Nanobody recognition of odorant-binding protein 43

The binder covers a patch of helix and adjoining loop on odorant-binding protein 43 from Bradysia, where acidic side chains lie among small hydrophobic ones. It is a 117-residue nanobody, numbered sequentially along its chain. All structures and effects described here are computed, and none has been measured in an experiment.

Target sequence: MKHCLVVLCWIAAVLADEWTVKHSSDLKLARSKCATTLNVPDDAFSNYQQRIFSDSDPLAKAYIGCVFKELGVFGDNGFYVDRVVSQFVTEPADAARLEKCSEKIDTDTSDDIWAFRAFRCFTKVNEPEFYMQLDMTD

Starting nanobody: EVQLVESGGGLVQPGGSLRLSCVGSGRTSSITGTGWYRQAPGQEPEFLARIYSNGLIVYADSVKGRFTISRDLAKSTVYLQMDYLKPEDTAVYYCNAYIRGSTERAWGQGTQVTVSS

The predicted pose of the binder on its target:
Amino acid sequence: MKHCLVVLCWIAAVLADEWTVKHSSDLKLARSKCATTLNVPDDAFSNYQQRIFSDSDPLAKAYIGCVFKELGVFGDNGFYVDRVVSQFVTEPADAARLEKCSEKIDTDTSDDIWAFRAFRCFTKVNEPEFYMQLDMTD
Amino acid sequence: EVQLVESGGGLVQPGGSLRLSCVGSGRTSSITGTGWYRQAPGQEPEFLARIYSNGLIVYADSVKGRFTISRDLAKSTVYLQMDYLKPEDTAVYYCNAYIRGSTERAWGQGTQVTVSS
Repeated sequence: MKHCLVVLCWIAAVLADEWTVKHSSDLKLARSKCATTLNVPDDAFSNYQQRIFSDSDPLAKAYIGCVFKELGVFGDNGFYVDRVVSQFVTEPADAARLEKCSEKIDTDTSDDIWAFRAFRCFTKVNEPEFYMQLDMTD
Repeated sequence: EVQLVESGGGLVQPGGSLRLSCVGSGRTSSITGTGWYRQAPGQEPEFLARIYSNGLIVYADSVKGRFTISRDLAKSTVYLQMDYLKPEDTAVYYCNAYIRGSTERAWGQGTQVTVSS
């Protein structure tokens, strides 16, 4: 019993650390969970699902931050940059840009601001493809 | 718990070649990608290349065609072959590694490369 309990705890800890590339079903769950957690009004949520975000909307920033956390690419101390690259790269050349976008800059005064700025940076060139990849992978 | 040590730096003439090594120790199975950066005095660090555990290789445009990243998994070593070196390649070269489940990277101590006639 004690040996099995210790091994199970170690295996559970290893499994909890394992991250895998996310698909459309994961994104759908993350969107729904974040909308509920943040009390996003239905009309704002409809806009967010259509990729309509205002740069001056703190709720949009909080929503994107929440979604990135639910997808496991953003944590307590910033991005898991290896996960960002694995999740969003479409060409090898994109990886350097994705790494640069993930770095904290002086205007990132909160996690929400950081996450949203990075989101805009990630999608600057490949915005339709970025969302299409997630939407098209189930 | 992952340690990285660079080696292979030194003085080389313009047009010459060097091969840098980044040797990992400790929990090297947790490394998800190893890359190279350089920093010249008074400048920001510049990304050069990275090899991810899934085999994806990335180069910065500034070194594409001159630098080649590779690895030897049995030795837990990542290499940077630098060919046709120029004086502007003079810098301290660092390797780093992304670690599974961490937002922090492991860094080496750096190795000096000087390209001078």

At the outset, the binder's CDR1 meets the target's Asp82, while CDR2 lies against Val85, Pro92, Ala95 and Glu99. CDR3 reaches Val81, Asp82, Glu99 and the target loop from Asn77 to Tyr80, and the framework touches Ala96 and Glu99. Each candidate is made from the baseline, the best design so far, and compared with it. All edits are in the binder.

Candidate 1. For the Y98K variant, we'd expect binding to be far weaker than the baseline's. Tyr98, in CDR3, packs against the target's Val81, Asp82 and Glu99 and hydrogen-bonds to Glu99. Lysine might seem suited to these acids, but the variant has no reliable docked position, suggesting that charge cannot replace the ring and its hydroxyl.

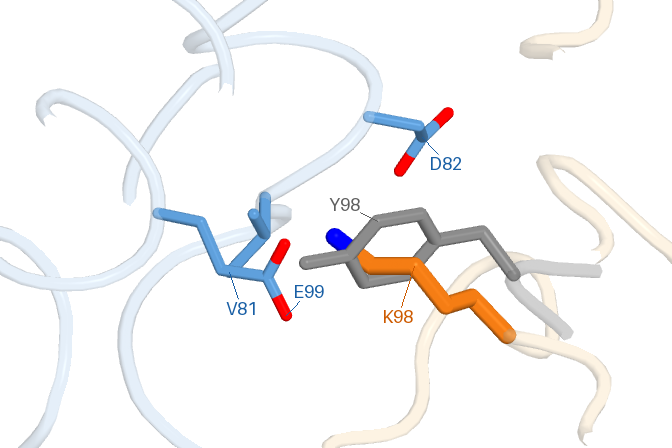
Y98K beside the target's Val81, Asp82 and Glu99, with the old side chain gray, the new one orange and target residues blue. Each close-up shows one of several predicted models, with close polar atoms joined by dashes; only those that persist from model to model count as bonds in the text.

Candidate 2. The predicted outcome of T32P is a large loss of affinity. Thr32, in CDR1, rests against the target's Asp82 and hydrogen-bonds to it. Proline has neither a hydroxyl nor a backbone NH to donate, which may be why no dependable complex emerges.

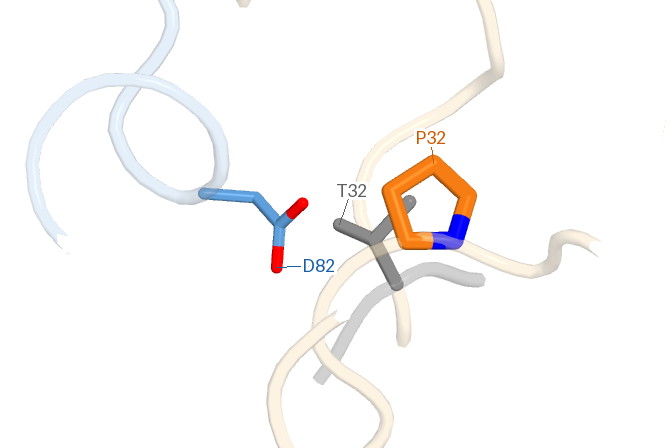
T32P with the target's Asp82.

Candidate 3. According to the prediction, Y98W makes the binder much worse at holding the target. Tryptophan keeps an aromatic ring where tyrosine meets the target's Val81, Asp82 and Glu99, yet the binder's placement becomes uncertain. The site probably needs tyrosine's particular size and hydroxyl position.

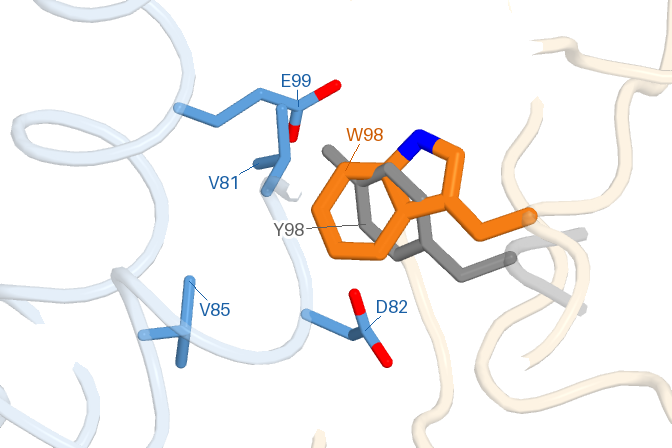
Y98W among the target's Val81, Asp82, Val85 and Glu99.

Candidate 4. With Y52L and S102V together, we'd expect much weaker binding. Tyr52, in CDR2, packs on the target's Val85 and hydrogen-bonds to Glu99, whereas Ser102, in CDR3, only grazes Tyr80. The variant does not dock convincingly. Losing the tyrosine is the likelier cause, though the edits are not separated.

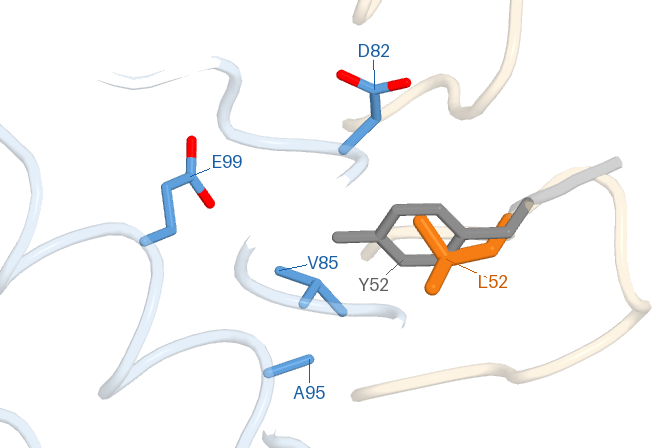
Y52L near the target's Asp82, Val85, Ala95 and Glu99.

Candidate 5. For I57L, the prediction is a gain of affinity. This CDR2 residue only brushes the target's Pro92, before and after. The neighboring Val58 gains packing on the target's Ala96, while framework Tyr37 loses its hydrogen bond to Glu99. The benefit may come indirectly, from a small adjustment of CDR2. I57L enters the baseline.

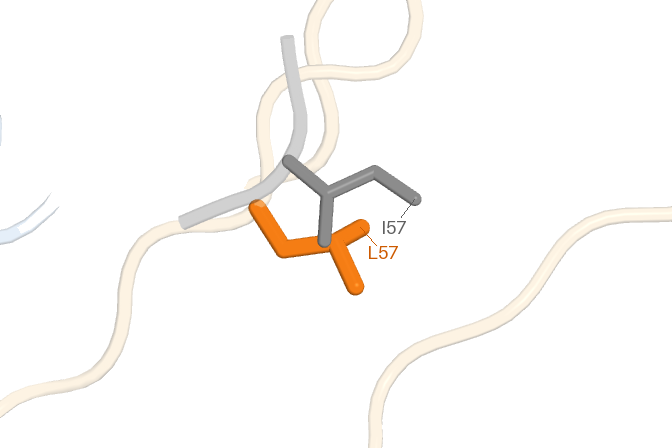
I57L, with no target residue close enough to be drawn.

Candidate 6. R105L is predicted to make the binder worse at holding the target. In this baseline, Arg105 of CDR3 forms a salt bridge with the target's Glu103. Leucine makes no lasting contact, so the charge pair appears to be lost with nothing in return.

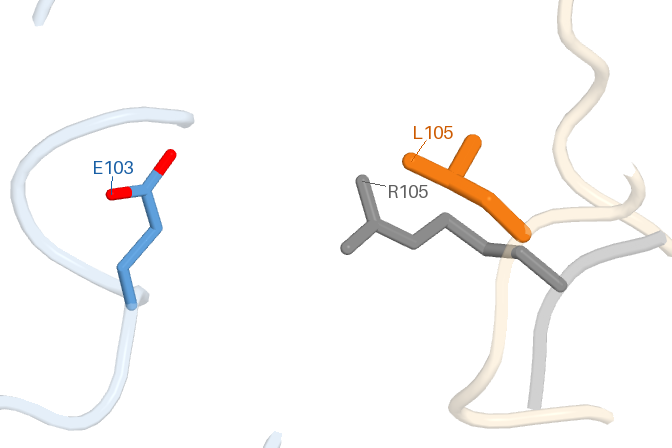
R105L with the target's Glu103.

Candidate 7. For the R100Y variant, we'd expect binding to be weaker than the baseline's. Arg100, in CDR3, lightly touches the target's Asp82. Tyrosine does too, and also skims Asp17, Glu18 and Trp19 without packing firmly. A positive charge may suit these acidic surroundings better.

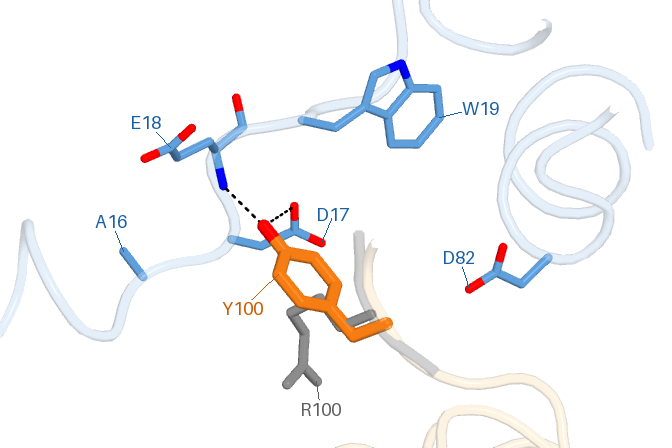
R100Y near the target's Ala16, Asp17, Glu18, Trp19 and Asp82.

Candidate 8. Y52I brings a large predicted loss of affinity. Tyr52 here packs on the target's Asp82 and Val85 and hydrogen-bonds to Glu99; with isoleucine, no trustworthy binding arrangement is found. This single edit suggests that a branched aliphatic side chain lacks the reach or broad face the position needs.

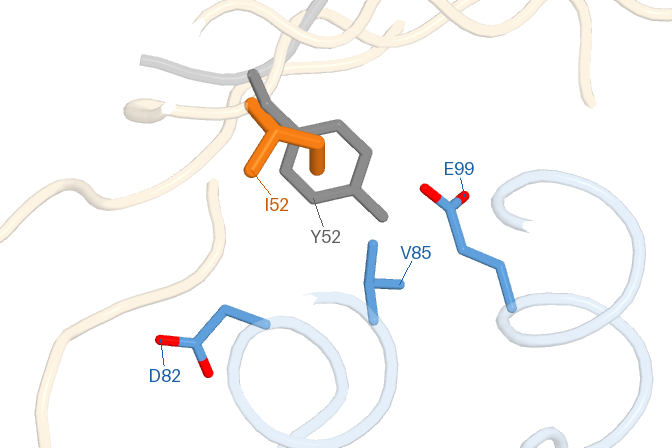
Y52I beside the target's Asp82, Val85 and Glu99.

Candidate 9. According to the prediction, V58G and T103N together improve the binder's hold. In CDR2, glycine gives up most of valine's packing on the target's Ala95 and Ala96. In CDR3, Thr103 lies along the target's Asn77, Gly78, Phe79 and Tyr80; asparagine keeps the packing on Asn77 and Tyr80 and hydrogen-bonds to the Gly78 backbone. Elsewhere, the binder's Tyr37 and Glu104 gain hydrogen bonds to the target's Glu103 and Asn77, respectively, and its Leu56 packs on Val89. This comparison cannot divide the credit, and both edits join the baseline.

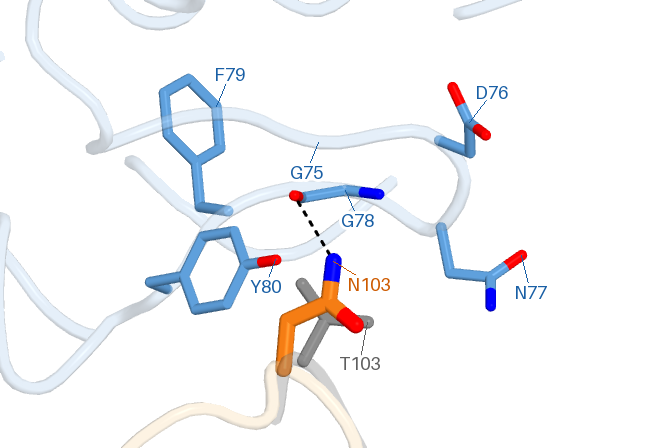
T103N against the target loop from Gly75 to Tyr80.

Candidate 10. With Y98K on the updated baseline, we'd again expect far weaker binding. Tyr98 still packs on the target's Val81, Asp82 and Glu99 and bonds to Glu99, and lysine again leaves the docking unresolved. The contacts gained elsewhere apparently cannot compensate.

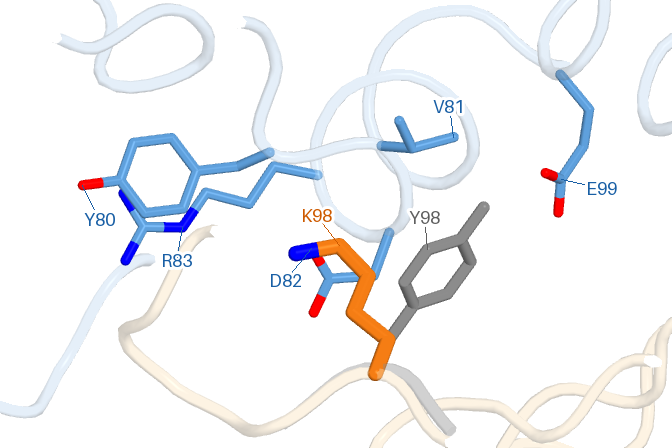
Y98K laid onto the earlier design's pose, with the target's Tyr80, Val81, Asp82, Arg83 and Glu99.

Candidate 11. The predicted outcome of S53G is a loss of affinity. Neither serine nor glycine at this CDR2 position keeps in touch with the target. The binder's Tyr52 gains a hydrogen bond to the target's Ala95 backbone, Asn103 packs on Gly78 and Arg105 pairs with Glu99, while Tyr98 loses its packing on Asp82. These mixed changes do not clearly explain the result; glycine may loosen the loop.

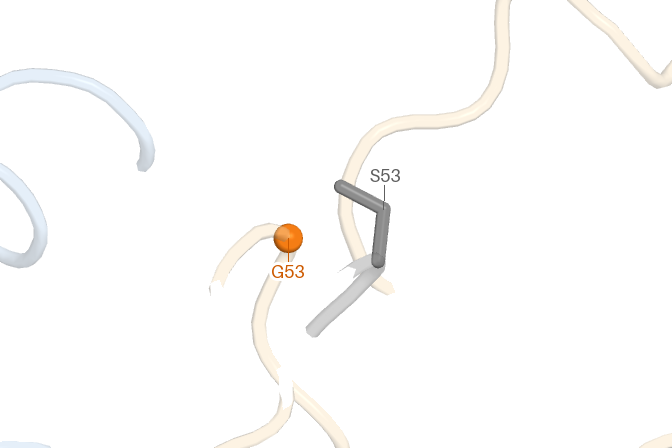
S53G, with no target residue near enough to be shown.

Candidate 12. Y52L with G58D is predicted to leave the binder much worse at holding the target. Leucine removes the tyrosine that meets the target's Val85 and Glu99, and aspartate puts a charge where glycine just brushes Ala95 and Ala96. No credible complex results. The leucine fits the earlier pattern at position 52, but the aspartate's share is unknown.

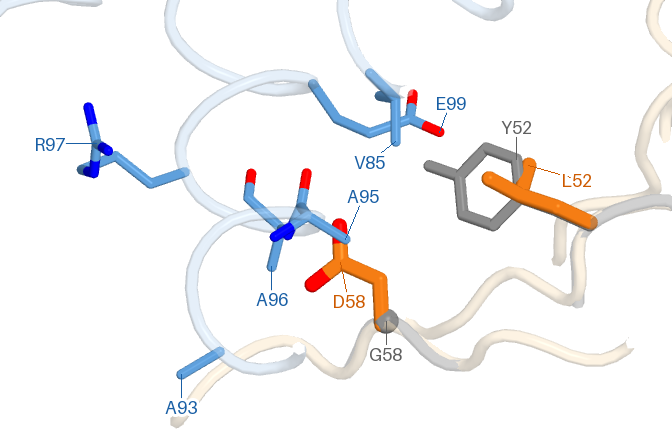
Y52L and G58D laid onto the earlier design's pose, near the target's Val85, Ala93, Ala95, Ala96, Arg97 and Glu99.

Candidate 13. For the variant with R50Y and R100Y, we'd expect binding far below the baseline's. Arg50, in CDR2, packs against the target's Glu99 and forms a salt bridge with it, while Arg100 only skims Asp17. With both charges gone, the binder finds no assured position. R100Y alone was less damaging on an earlier baseline, which points toward the lost salt bridge without isolating it.

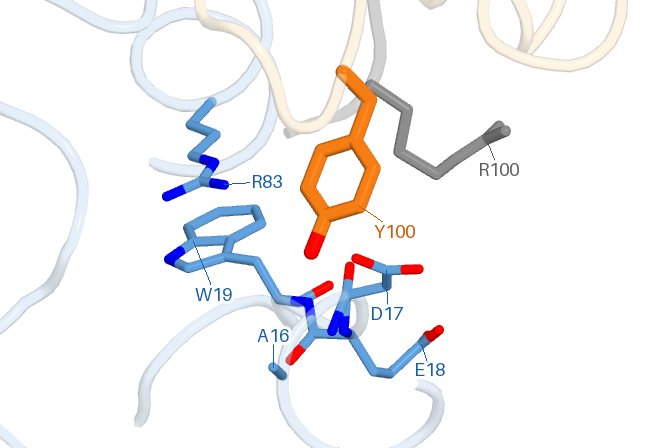
R100Y laid onto the earlier design's pose, near the target's Ala16, Asp17, Glu18, Trp19 and Arg83.

Candidate 14. For R50H with L57F, the prediction is a large loss of affinity. Histidine is shorter than arginine and mostly uncharged, a poor substitute in the salt bridge to the target's Glu99. Phenylalanine adds bulk where leucine hardly reaches Pro92. The docking is again uncertain, and either edit could contribute.

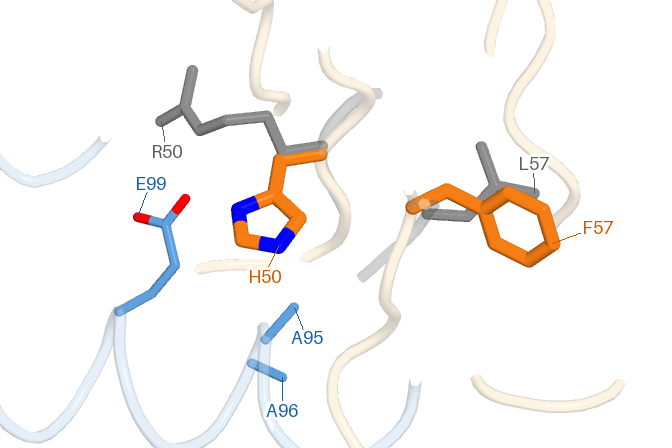
R50H and L57F laid onto the earlier design's pose, with the target's Ala95, Ala96 and Glu99.

Candidate 15. According to the prediction, R105A makes the binder better at holding the target. In this baseline Arg105 has no persistent target contact, and neither does alanine. The binder's Tyr37 loses its hydrogen bond to the target's Glu103, so the contacts do not explain the gain. Unlike R105L, this edit removes an arginine that is no longer paired, although the replacement also differs. R105A is carried forward.

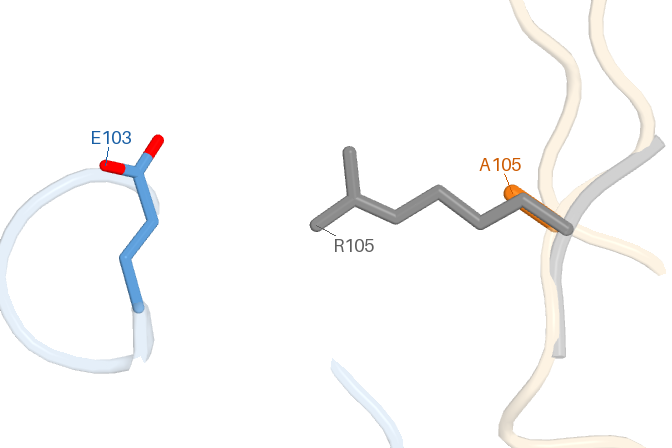
R105A with the target's Glu103.

Candidate 16. For the N103T variant, we'd expect binding to be far weaker than the baseline's. Threonine restores the packing along the target's Asn77 to Tyr80 but lacks asparagine's hydrogen bond to the Gly78 backbone. This reversal isolates position 103 and suggests that a well-placed amide is worth more here than broader packing.

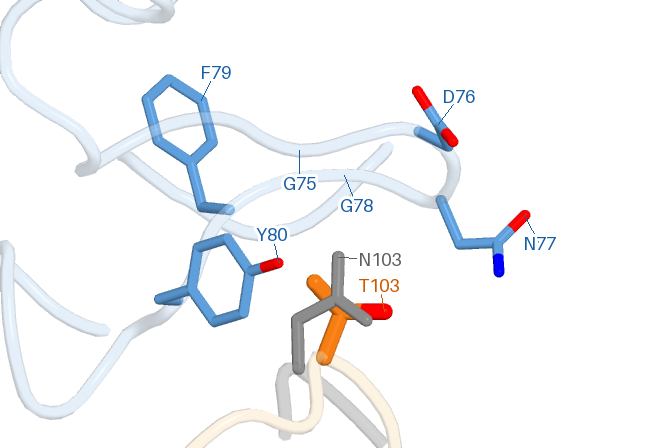
N103T beside the target loop from Gly75 to Tyr80.

Candidate 17. The predicted outcome of T32Q is a steep loss of affinity. Glutamine can donate hydrogen bonds, yet replacing the threonine that bonds to and packs on the target's Asp82 leaves no well-defined complex. Taken with T32P, this suggests that the site needs a donor on a short side chain.

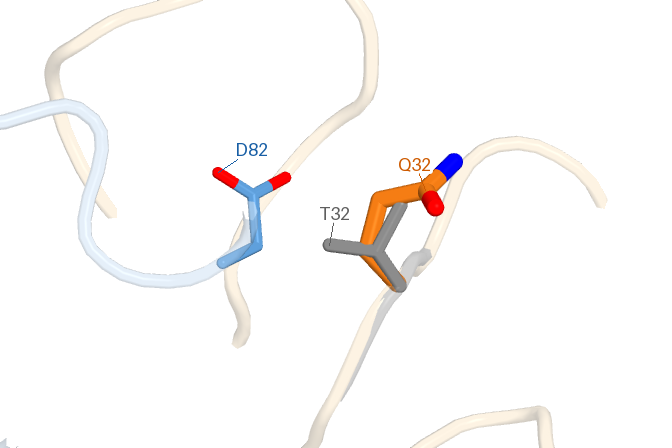
T32Q laid onto the earlier design's pose, with the target's Asp82.

Candidate 18. Y52W with E104K is predicted to make the binder about equally good at holding the target. Tryptophan packs on the target's Val81, Asp82 and Val85, giving up tyrosine's contact with Ala95 and hydrogen bond to Glu99. In CDR3, lysine packs on the target's Asn77 where glutamate hydrogen-bonded to it. The binder's Tyr37 regains its bond to Glu99 and Asn103 packs on Gly78, while Phe47 loses packing on Ala96 and Tyr98 on Asp82. An aromatic ring may be what position 52 chiefly needs, though the two edits could offset each other. The baseline is unchanged.

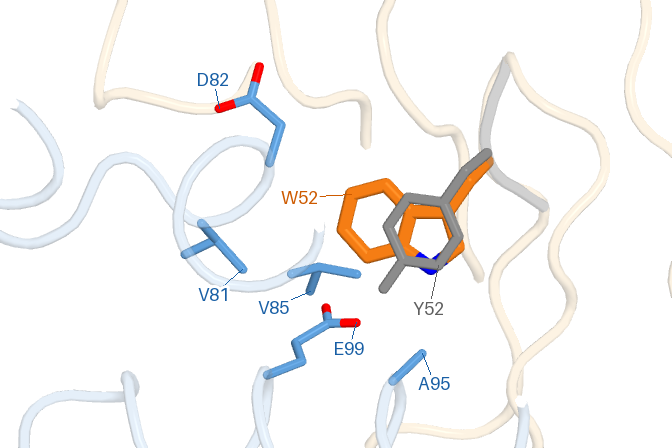
Y52W among the target's Val81, Asp82, Val85, Ala95 and Glu99.

The best design overall is candidate 15, which carries I57L, V58G, T103N and R105A. Its interface is modelled with confidence, and its predicted binding is far stronger than that of the starting nanobody.

Final nanobody: EVQLVESGGGLVQPGGSLRLSCVGSGRTSSITGTGWYRQAPGQEPEFLARIYSNGLLGYADSVKGRFTISRDLAKSTVYLQMDYLKPEDTAVYYCNAYIRGSNEAAWGQGTQVTVSS

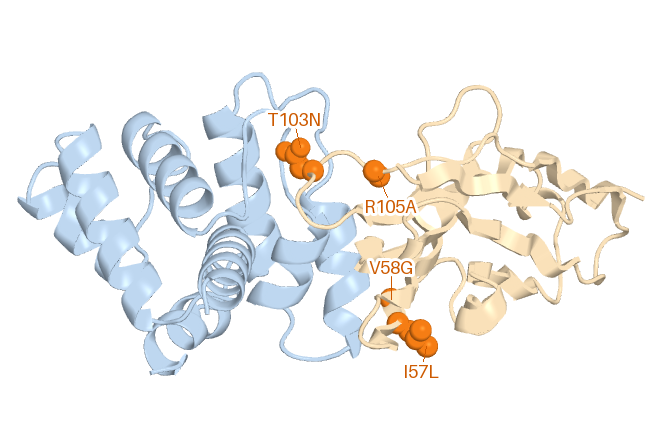
The final complex, with the target pale blue, the binder pale orange and side chains that differ from the start as orange spheres.

The predictions favor a binder that surrounds the target's Glu99 with a salt bridge from Arg50 and hydrogen bonds from Tyr98 and Tyr52. Position 98 appears to need tyrosine specifically, while position 52 needs an aromatic ring against the target's Val85. The target's Asp82 is best met by the short, polar Thr32, and its Gly78 backbone by the amide of Asn103, with the binder's Glu104 bonding to Asn77 alongside. The binder's Phe47 and Leu56 supply nonpolar cover for the target's Ala96 and for Val89, Pro92 and Ala95, respectively.

At the edges, the predictions favor Leu57, Ser53 and Arg100 in the binder, and alanine at 105 once the arginine there has no partner. They weigh against lysine or tryptophan at 98, aliphatic residues at 52, proline or glutamine at 32 and a return to threonine at 103. Replacing Arg50 also looks risky, although it is only tried alongside other edits.